Designing a minibinder against a LAGLIDADG homing endonuclease domain

The site on this LAGLIDADG homing endonuclease domain-containing protein mixes nonpolar helix surfaces with loops rich in lysine and arginine. A 64-residue minibinder has to cover the greasy parts while satisfying the charges and backbone groups around them.

Target sequence: MQCRIVNEIIGKKPRTLTATEASWLAGVIDGEGSVGLYDYGKEGRRVYIQMSNTNKKFVEYMKKIIGCGSNITRYEFHRSHKGRKPIYHYGLKGSARCYVVLKQILPYLIIKKDKTVKIIKEIEEKPFGRWKNATKEARQRQSQLIKKSWKNPIHRLNRLEGIRKYYTEVKA

Starting binder: DEEDEEDEFRLSKLSNAEMERLLRRLAASDDPMAQIYLPFFLSVYARFKDAERAAAMRRELAGQ

A model of the two together, with the target as the first chain:
Amino acid sequence: MQCRIVNEIIGKKPRTLTATEASWLAGVIDGEGSVGLYDYGKEGRRVYIQMSNTNKKFVEYMKKIIGCGSNITRYEFHRSHKGRKPIYHYGLKGSARCYVVLKQILPYLIIKKDKTVKIIKEIEEKPFGRWKNATKEARQRQSQLIKKSWKNPIHRLNRLEGIRKYYTEVKA
Amino acid sequence: DEEDEEDEFRLSKLSNAEMERLLRRLAASDDPMAQIYLPFFLSVYARFKDAERAAAMRRELAGQ
Repeated sequence: MQCRIVNEIIGKKPRTLTATEASWLAGVIDGEGSVGLYDYGKEGRRVYIQMSNTNKKFVEYMKKIIGCGSNITRYEFHRSHKGRKPIYHYGLKGSARCYVVLKQILPYLIIKKDKTVKIIKEIEEKPFGRWKNATKEARQRQSQLIKKSWKNPIHRLNRLEGIRKYYTEVKA
Repeated sequence: DEEDEEDEFRLSKLSNAEMERLLRRLAASDDPMAQIYLPFFLSVYARFKDAERAAAMRRELAGQ
């Protein structure tokens, strides 16, 4: 009953993880993944959990056990990067979805435990997302501007180029 | 794109009465996921709807 009510309000939600799944995911995040905050200025901060790897099955399994999040994106290198394997990316964004994943894995985190405690505290105590300074009308206007921004070919190209640049600088 | 709408925005569509009913259901549930969501929903209620009612609800639910 309560799970269904949460689904109707929040939409797709993460799975309840077994101890084995939570321990595995904690190890992945400590070693390969990233957890953090994007700062959107007036819109506040947005939590993310993400991972990129050349092994597609590895990235697919992370999505499988979480049970929601982005489609897995494949990034190919330009000809100037001959011999490099494609990269697969998975991400989970949003305060509610990330909160429940982080709460479940926290007991098993080692390297990123302190950072994750701080993120959980910020979710509990501070505004996140588009709610910070917005009326309903202002939130709707901002959503339309973001959709128009993605339709701009130059802006869309710049965003994709930023993803490639980030990967080559961070993962190389 | 599932990430066009924020979780907090979806919760803002609830009335205070609906939010408080949800909070009581979460607090009474044996489902571990409900207990994980409860502090998050309390924080959304406090930040975006009614801080005084959220504090009252937090005290009420802690007394259970």

All structures here are computed, and each effect on binding is a prediction drawn from the modelled interface, not a measurement. Substitutions are in the binder, and each mutant is made from and compared with the best design so far.

Mutant 1. E2D and R47N alter binder Glu2, which has no stable partner, and Arg47 in helix 3, which lies against target Lys126 and Pro127. The pair is predicted to be strongly beneficial and is carried forward. Asp2 remains free, while Asn47 keeps Pro127 and hydrogen-bonds to the target's Glu125 backbone. A neutral amide plausibly suits a lysine's neighborhood better than arginine does, though neither substitution is tested alone.

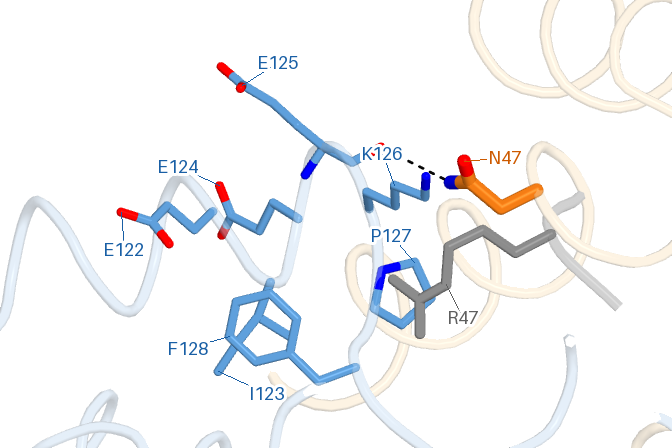
R47N near target Glu125, Lys126 and Pro127, with the old side chain gray, the new one orange and target residues blue. Here and below, any dashes link polar atoms that lie close in one sampled model; the discussion ignores those that don't recur across predictions.

Mutant 2. D4R replaces a loop aspartate touching target Gly94, and M33E a helix 3 methionine contacting target Cys3, Thr16, Val100 and Gln104. The result is a poorer predicted binder. The pose shifts, Arg4 only grazes target Arg97, and Glu33 forms a salt bridge with target Lys13. That ion pair may not repay the lost packing.

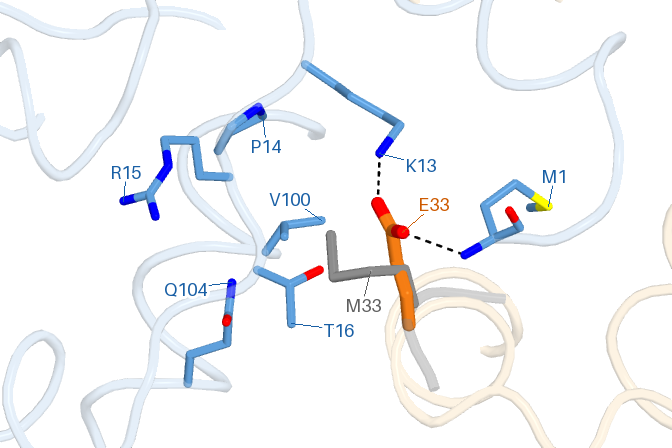
M33E with target Lys13, Thr16, Val100 and Gln104.

Mutant 3. L11G removes a helix 1 side chain resting on target Ile9 and Trp131, and N47E replaces the amide bonded to the target's Glu125 backbone. This is predicted to be deleterious. In a shifted pose, Gly11 holds no contact and Glu47 keeps only Pro127. Glycine offers nothing to pack, and a carboxylate cannot donate a hydrogen bond, so either could be responsible.

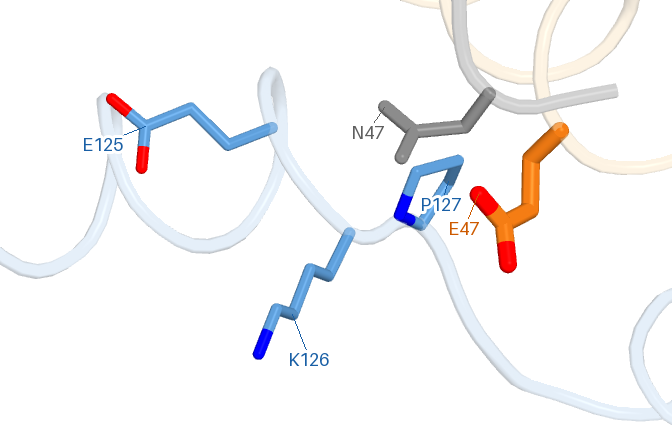
N47E with target Glu125, Lys126 and Pro127.

Mutant 4. D4N changes the aspartate on target Gly94, and R58F a helix 4 arginine that brushes target Glu124. The mutant is a much poorer predicted binder. It cannot be placed reliably, and the sparse original contacts do not explain why.

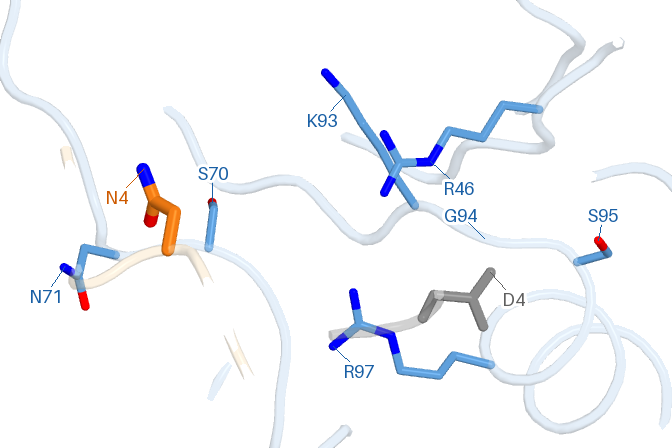
D4N with target Lys93, Gly94, Ser95 and Arg97.

Mutant 5. E3K, L11F and D31N alter the binder's contacts with target Lys12, with Ile9 and Trp131, and (marginally) with Cys3, respectively. Together they are predicted to be strongly deleterious. No dependable pose emerges. Phenylalanine may be too bulky at position 11, but the three effects cannot be separated.

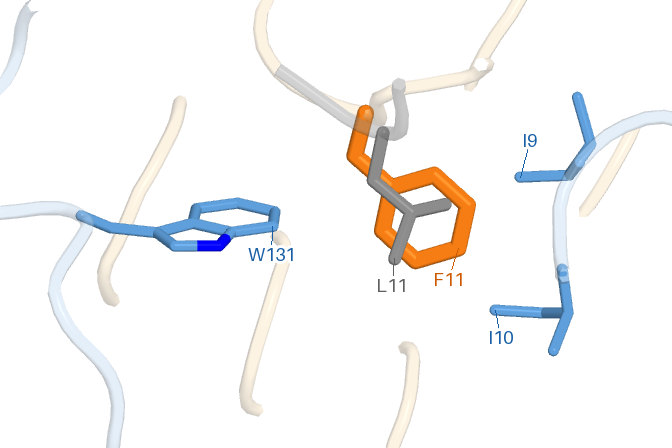
L11F with target Ile9, Ile10 and Trp131.

Mutant 6. E3K reverses the charge beside target Lys12, and Y37L shrinks a helix 3 residue covering target Cys3, Val6 and Val100. This is a far better predicted binder and becomes the best design so far. As the pose shifts, Lys3 hydrogen-bonds to the target's Ile10 backbone and lies along Lys93, Gly94 and Arg97, despite the like charges. Leu37 touches only Val100, and binder Asp4 gains a hydrogen bond to target Ser95. The smaller residue may let the binder reseat. Since mutant 5 also carries E3K, that substitution evidently depends on its company.

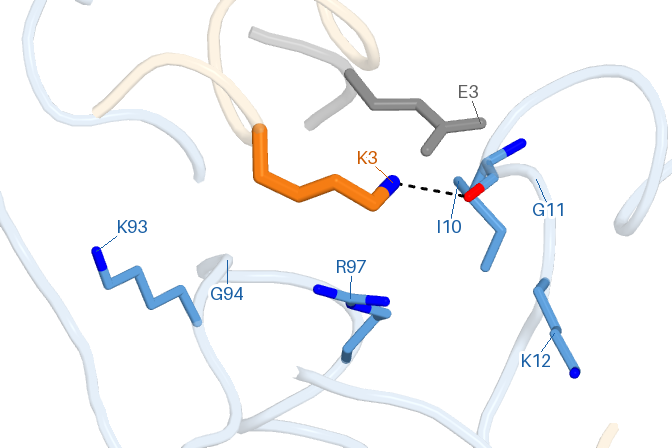
E3K with target Ile10, Lys12, Lys93, Gly94 and Arg97.

Mutant 7. K3Q replaces that lysine, bonded to the target's Ile10 backbone, and D7I a loop aspartate against target Ile10 and Phe128. The predicted effect is strongly deleterious. Gln3 hydrogen-bonds to target Arg97, and Ile7 meets target Ile9 and Ile10. However, the binder moves and its Leu11 and Phe40 both leave Phe128, which may outweigh the gains.

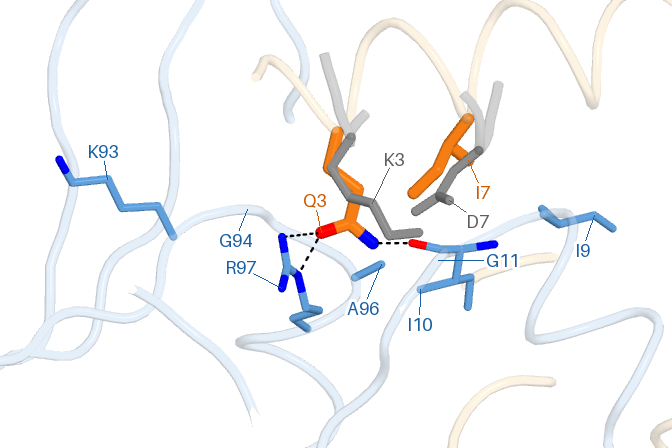
K3Q and D7I with target Ile9, Ile10, Gly94 and Arg97.

Mutant 8. M33L and F48K act on opposite ends of helix 3, where Met33 touches target Lys13, Thr16 and Val100, and Phe48 touches target Pro127, Phe128 and Arg130. A much poorer predicted binder results. In the shifted pose, Leu33 misses Val100 and Lys48 finds no lasting partner. Lysine is probably a poor replacement for a ring on a nonpolar patch bordered by arginine.

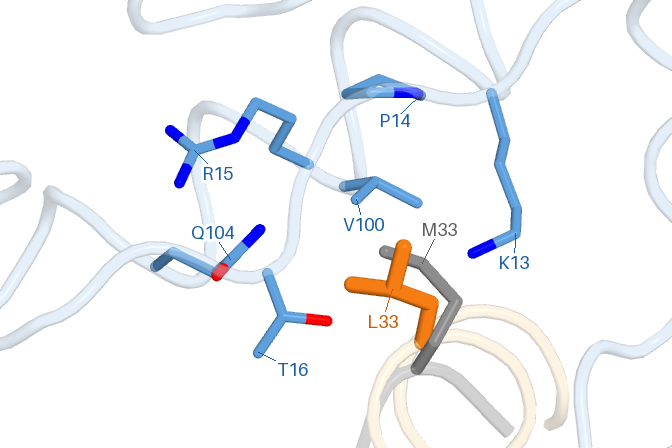
M33L with target Lys13, Thr16 and Val100.

Mutant 9. D7N, R10H and S43T change binder Asp7 (on target Ile10 and Phe128), Arg10 (on target Ile9) and Ser43 (on target Pro127, and bonded to the Glu124 backbone). The set is predicted to be strongly deleterious, leaving no trustworthy pose. Disturbing three contact sites at once may be too much, even with modest chemical changes.

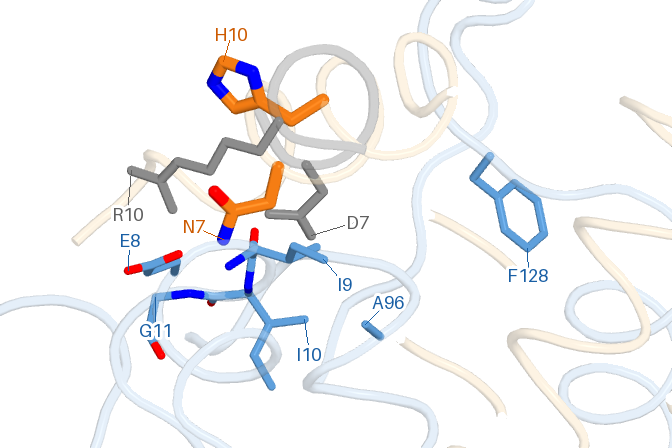
D7N and R10H with target Glu8, Ile9, Ile10 and Phe128.

Mutant 10. D2S and S29Q alter two binder loop residues without persistent target contacts. This mutant is a far poorer predicted binder. Its placement is uncertain, and the contacts offer no explanation.

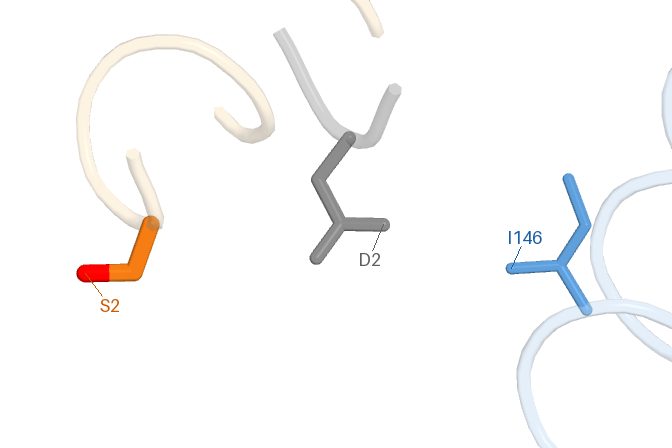
D2S with target Ile146.

Mutant 11. R10I, L22W and M33Y replace binder Arg10 (on target Ile9), Leu22 (grazing target Ile5, Val6 and Ile9) and Met33 (on target Lys13, Thr16 and Val100). The trio is predicted to be strongly deleterious. Trp22 settles on Ile5 and Ile9, and Tyr33 gains Val6 and a hydrogen bond to the target's Pro14 backbone. The binder's new Ile10 scarcely reaches the target, and its Lys3 loses the backbone hydrogen bond. The large rings may push the binder off its seat.

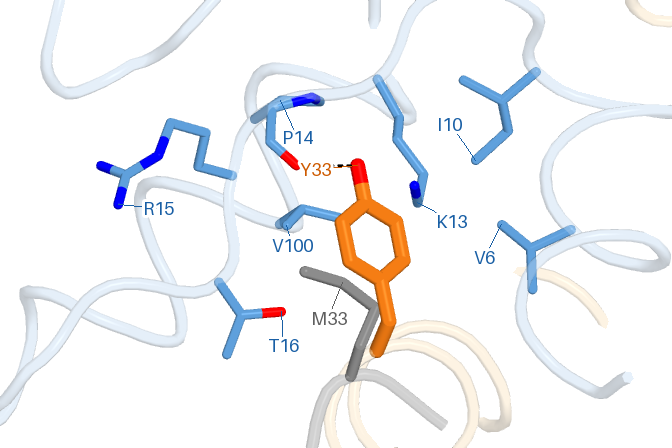
M33Y with target Val6, Lys13, Pro14 and Val100.

Mutant 12. L37Q and F40I alter the middle of helix 3, where Leu37 meets target Val100 and Phe40 spans target Ala96, Tyr99, Ile123, Pro127 and Phe128. The predicted effect is severely deleterious, with no reliable complex. A polar amide and a smaller hydrophobe probably both cover this greasy surface less well.

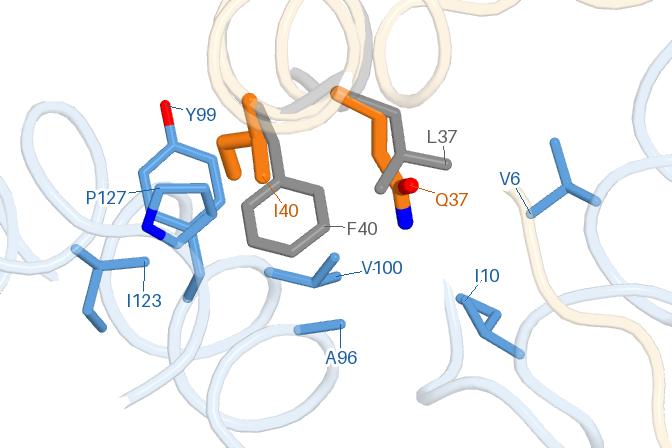
F40I and L37Q with target Ala96, Tyr99, Val100, Ile123 and Pro127.

Mutant 13. L11V trims the leucine on target Ile9 and Phe128, D30P changes a loop residue with no regular contact, and M33I replaces the methionine on target Lys13, Thr16 and Val100. The combination is predicted to be beneficial, and all three are kept. Val11 retains both partners, Pro30 stays free, and Ile33 holds Thr16 and Val100 while exchanging Lys13 for Arg15. The pose adjusts, and binder Glu6 hydrogen-bonds to the target's Ser95 backbone. Compact hydrophobes and a stiffer loop may help, but credit cannot be divided.

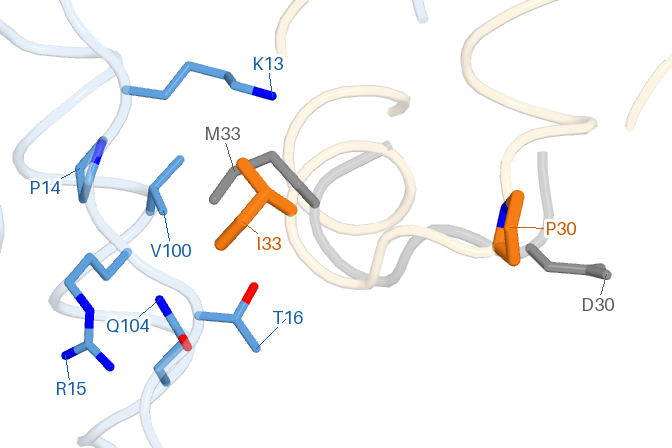
M33I and D30P with target Lys13, Arg15, Thr16 and Val100.

Mutant 14. R21P changes a helix 2 residue that makes no stable contact, and F40V shortens the side chain spanning target Ser95, Ala96, Tyr99, Ile123, Pro127 and Phe128. This gives a much poorer predicted binder. The pose shifts, Pro21 is unengaged, and Val40 reaches only Tyr99 and Ile123. Lost packing is a likely cause, though proline could also distort the helix.

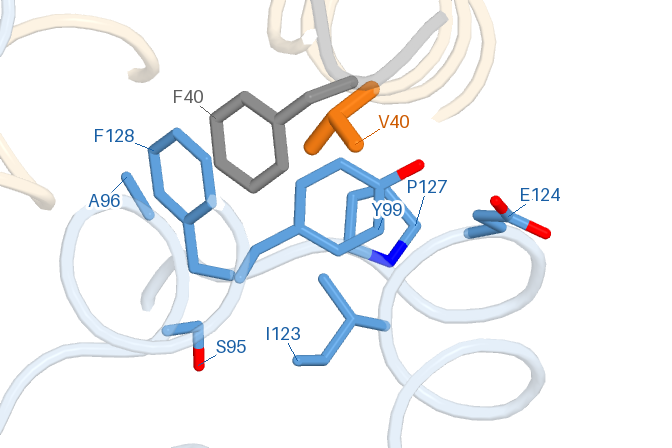
F40V with target Ala96, Tyr99, Ile123, Pro127 and Phe128.

Mutant 15. E6A removes a glutamate that touches target Ile10, Gly94 and Phe128 and hydrogen-bonds to the Ser95 and Ala96 backbone, while F9D replaces a ring skimming target Asn133. The pair is predicted to be neutral and is not kept. Ala6 loses those contacts, but Asp9 forms a salt bridge with target Lys132, and binder Lys3 regains the target's Ile10 backbone. These gains may offset the loss.

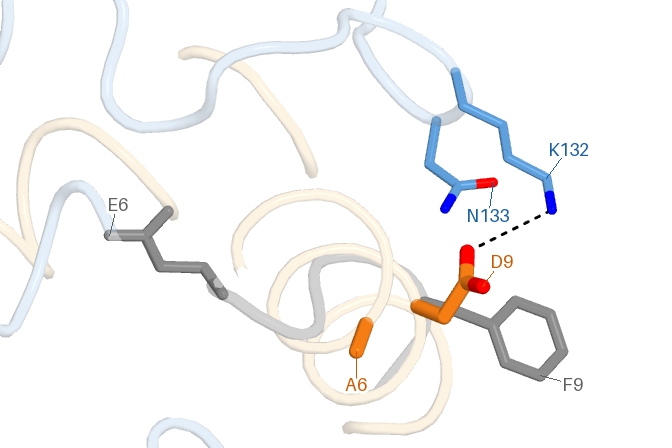
E6A and F9D with target Lys132 and Asn133.

Mutant 16. E5T removes the binder's salt bridge to target Arg46. N47L replaces an asparagine that now touches target Trp131 and Ala138 and hydrogen-bonds to Arg141 and, through its backbone, to Thr135. The mutant is predicted to be strongly deleterious, and no pose is convincing. Losing polar partners for two target arginines is a plausible reason.

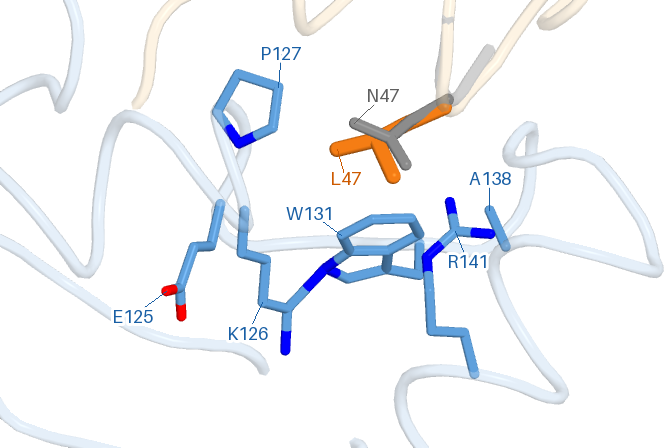
N47L with target Trp131, Ala138 and Arg141.

Mutant 17. F40A and F48Q remove two helix 3 rings, one in the patch around target Tyr99 and the other on target Phe128, Trp131, Asn133 and Ala134. The outcome is a far poorer predicted binder. It docks differently, with Ala40 touching just Tyr99 and Phe128, and Gln48 meeting target Pro127 and the Glu125 backbone. The rings probably help fix the helix in place.

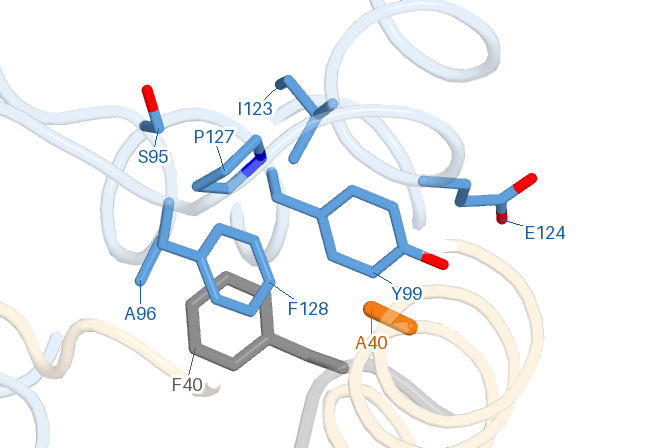
F40A with target Tyr99, Ile123, Pro127 and Phe128.

Mutant 18. E8R reverses a helix 1 charge beside target Phe128, and L37Y restores tyrosine where leucine touches target Ile10 and Val100. The two are predicted to be strongly deleterious. Tyr37 adds target Val6 and Ala96, while Arg8 bonds to the Phe128 backbone but sits close to target Arg130. The pose shifts, breaking the bonds from binder Glu5 to target Arg46 and from Glu6 to Ser95. Repulsion, excess bulk or both may outweigh the added contacts.

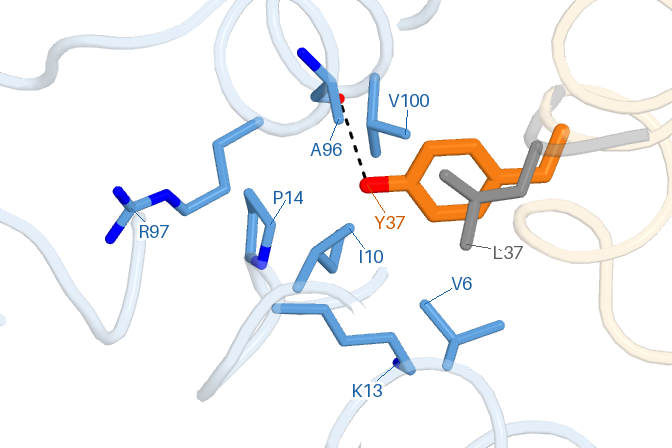
L37Y with target Val6, Ile10, Ala96 and Val100.

Mutant 19. D31F replaces a loop aspartate paired with target Lys13, and F40Y adds a hydroxyl to the ring among target Ala96, Tyr99, Ile123 and Phe128. This is a much poorer predicted binder, without a credible pose. The salt bridge is no longer possible, and the hydroxyl may fit badly in nonpolar surroundings.

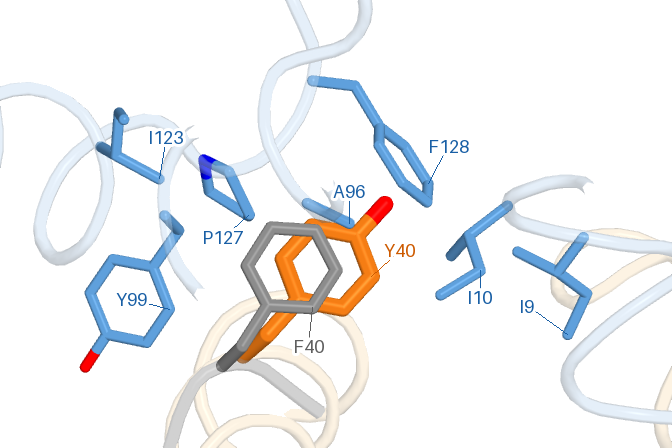
D31F and F40Y, showing position 40 with target Ala96, Tyr99, Ile123 and Phe128.

The best design overall is mutant 13, which carries E2D, E3K, L11V, D30P, M33I, Y37L and R47N. It is a far better predicted binder than the starting design, with a confidently modelled interface.

Final binder: DDKDEEDEFRVSKLSNAEMERLLRRLAASPDPIAQILLPFFLSVYANFKDAERAAAMRRELAGQ

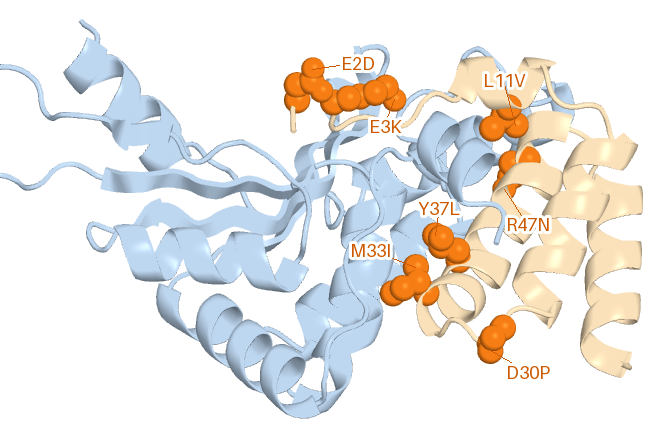
The final complex, with the target pale blue, the binder pale orange and side chains that differ from the start as orange spheres.

The predictions favor a nonpolar face on binder helix 3, although no substitution was tested alone. Phe40 sits at its center among target Ala96, Tyr99, Ile123, Pro127 and Phe128, and Phe48 covers target Phe128 and Trp131. Every mutant that replaces either ring fares much worse. Aliphatic side chains are favored at binder positions 33, 36 and 37, around target Val100, and at position 11, against target Ile9 and Phe128.

At the edges, the predictions favor a neutral amide at binder position 47 and a small hydroxyl at 43. They also favor Lys3 within an otherwise acidic N-terminal loop, where Asp4 and Glu5 pair with target Arg97 and Arg46, and they retain Asp31 beside target Lys13. The changes to avoid are shrinking the two phenylalanines, putting polar groups on the nonpolar face, and placing aromatic rings at binder positions 11, 33 or 37, where extra contacts do not ensure a better predicted fit.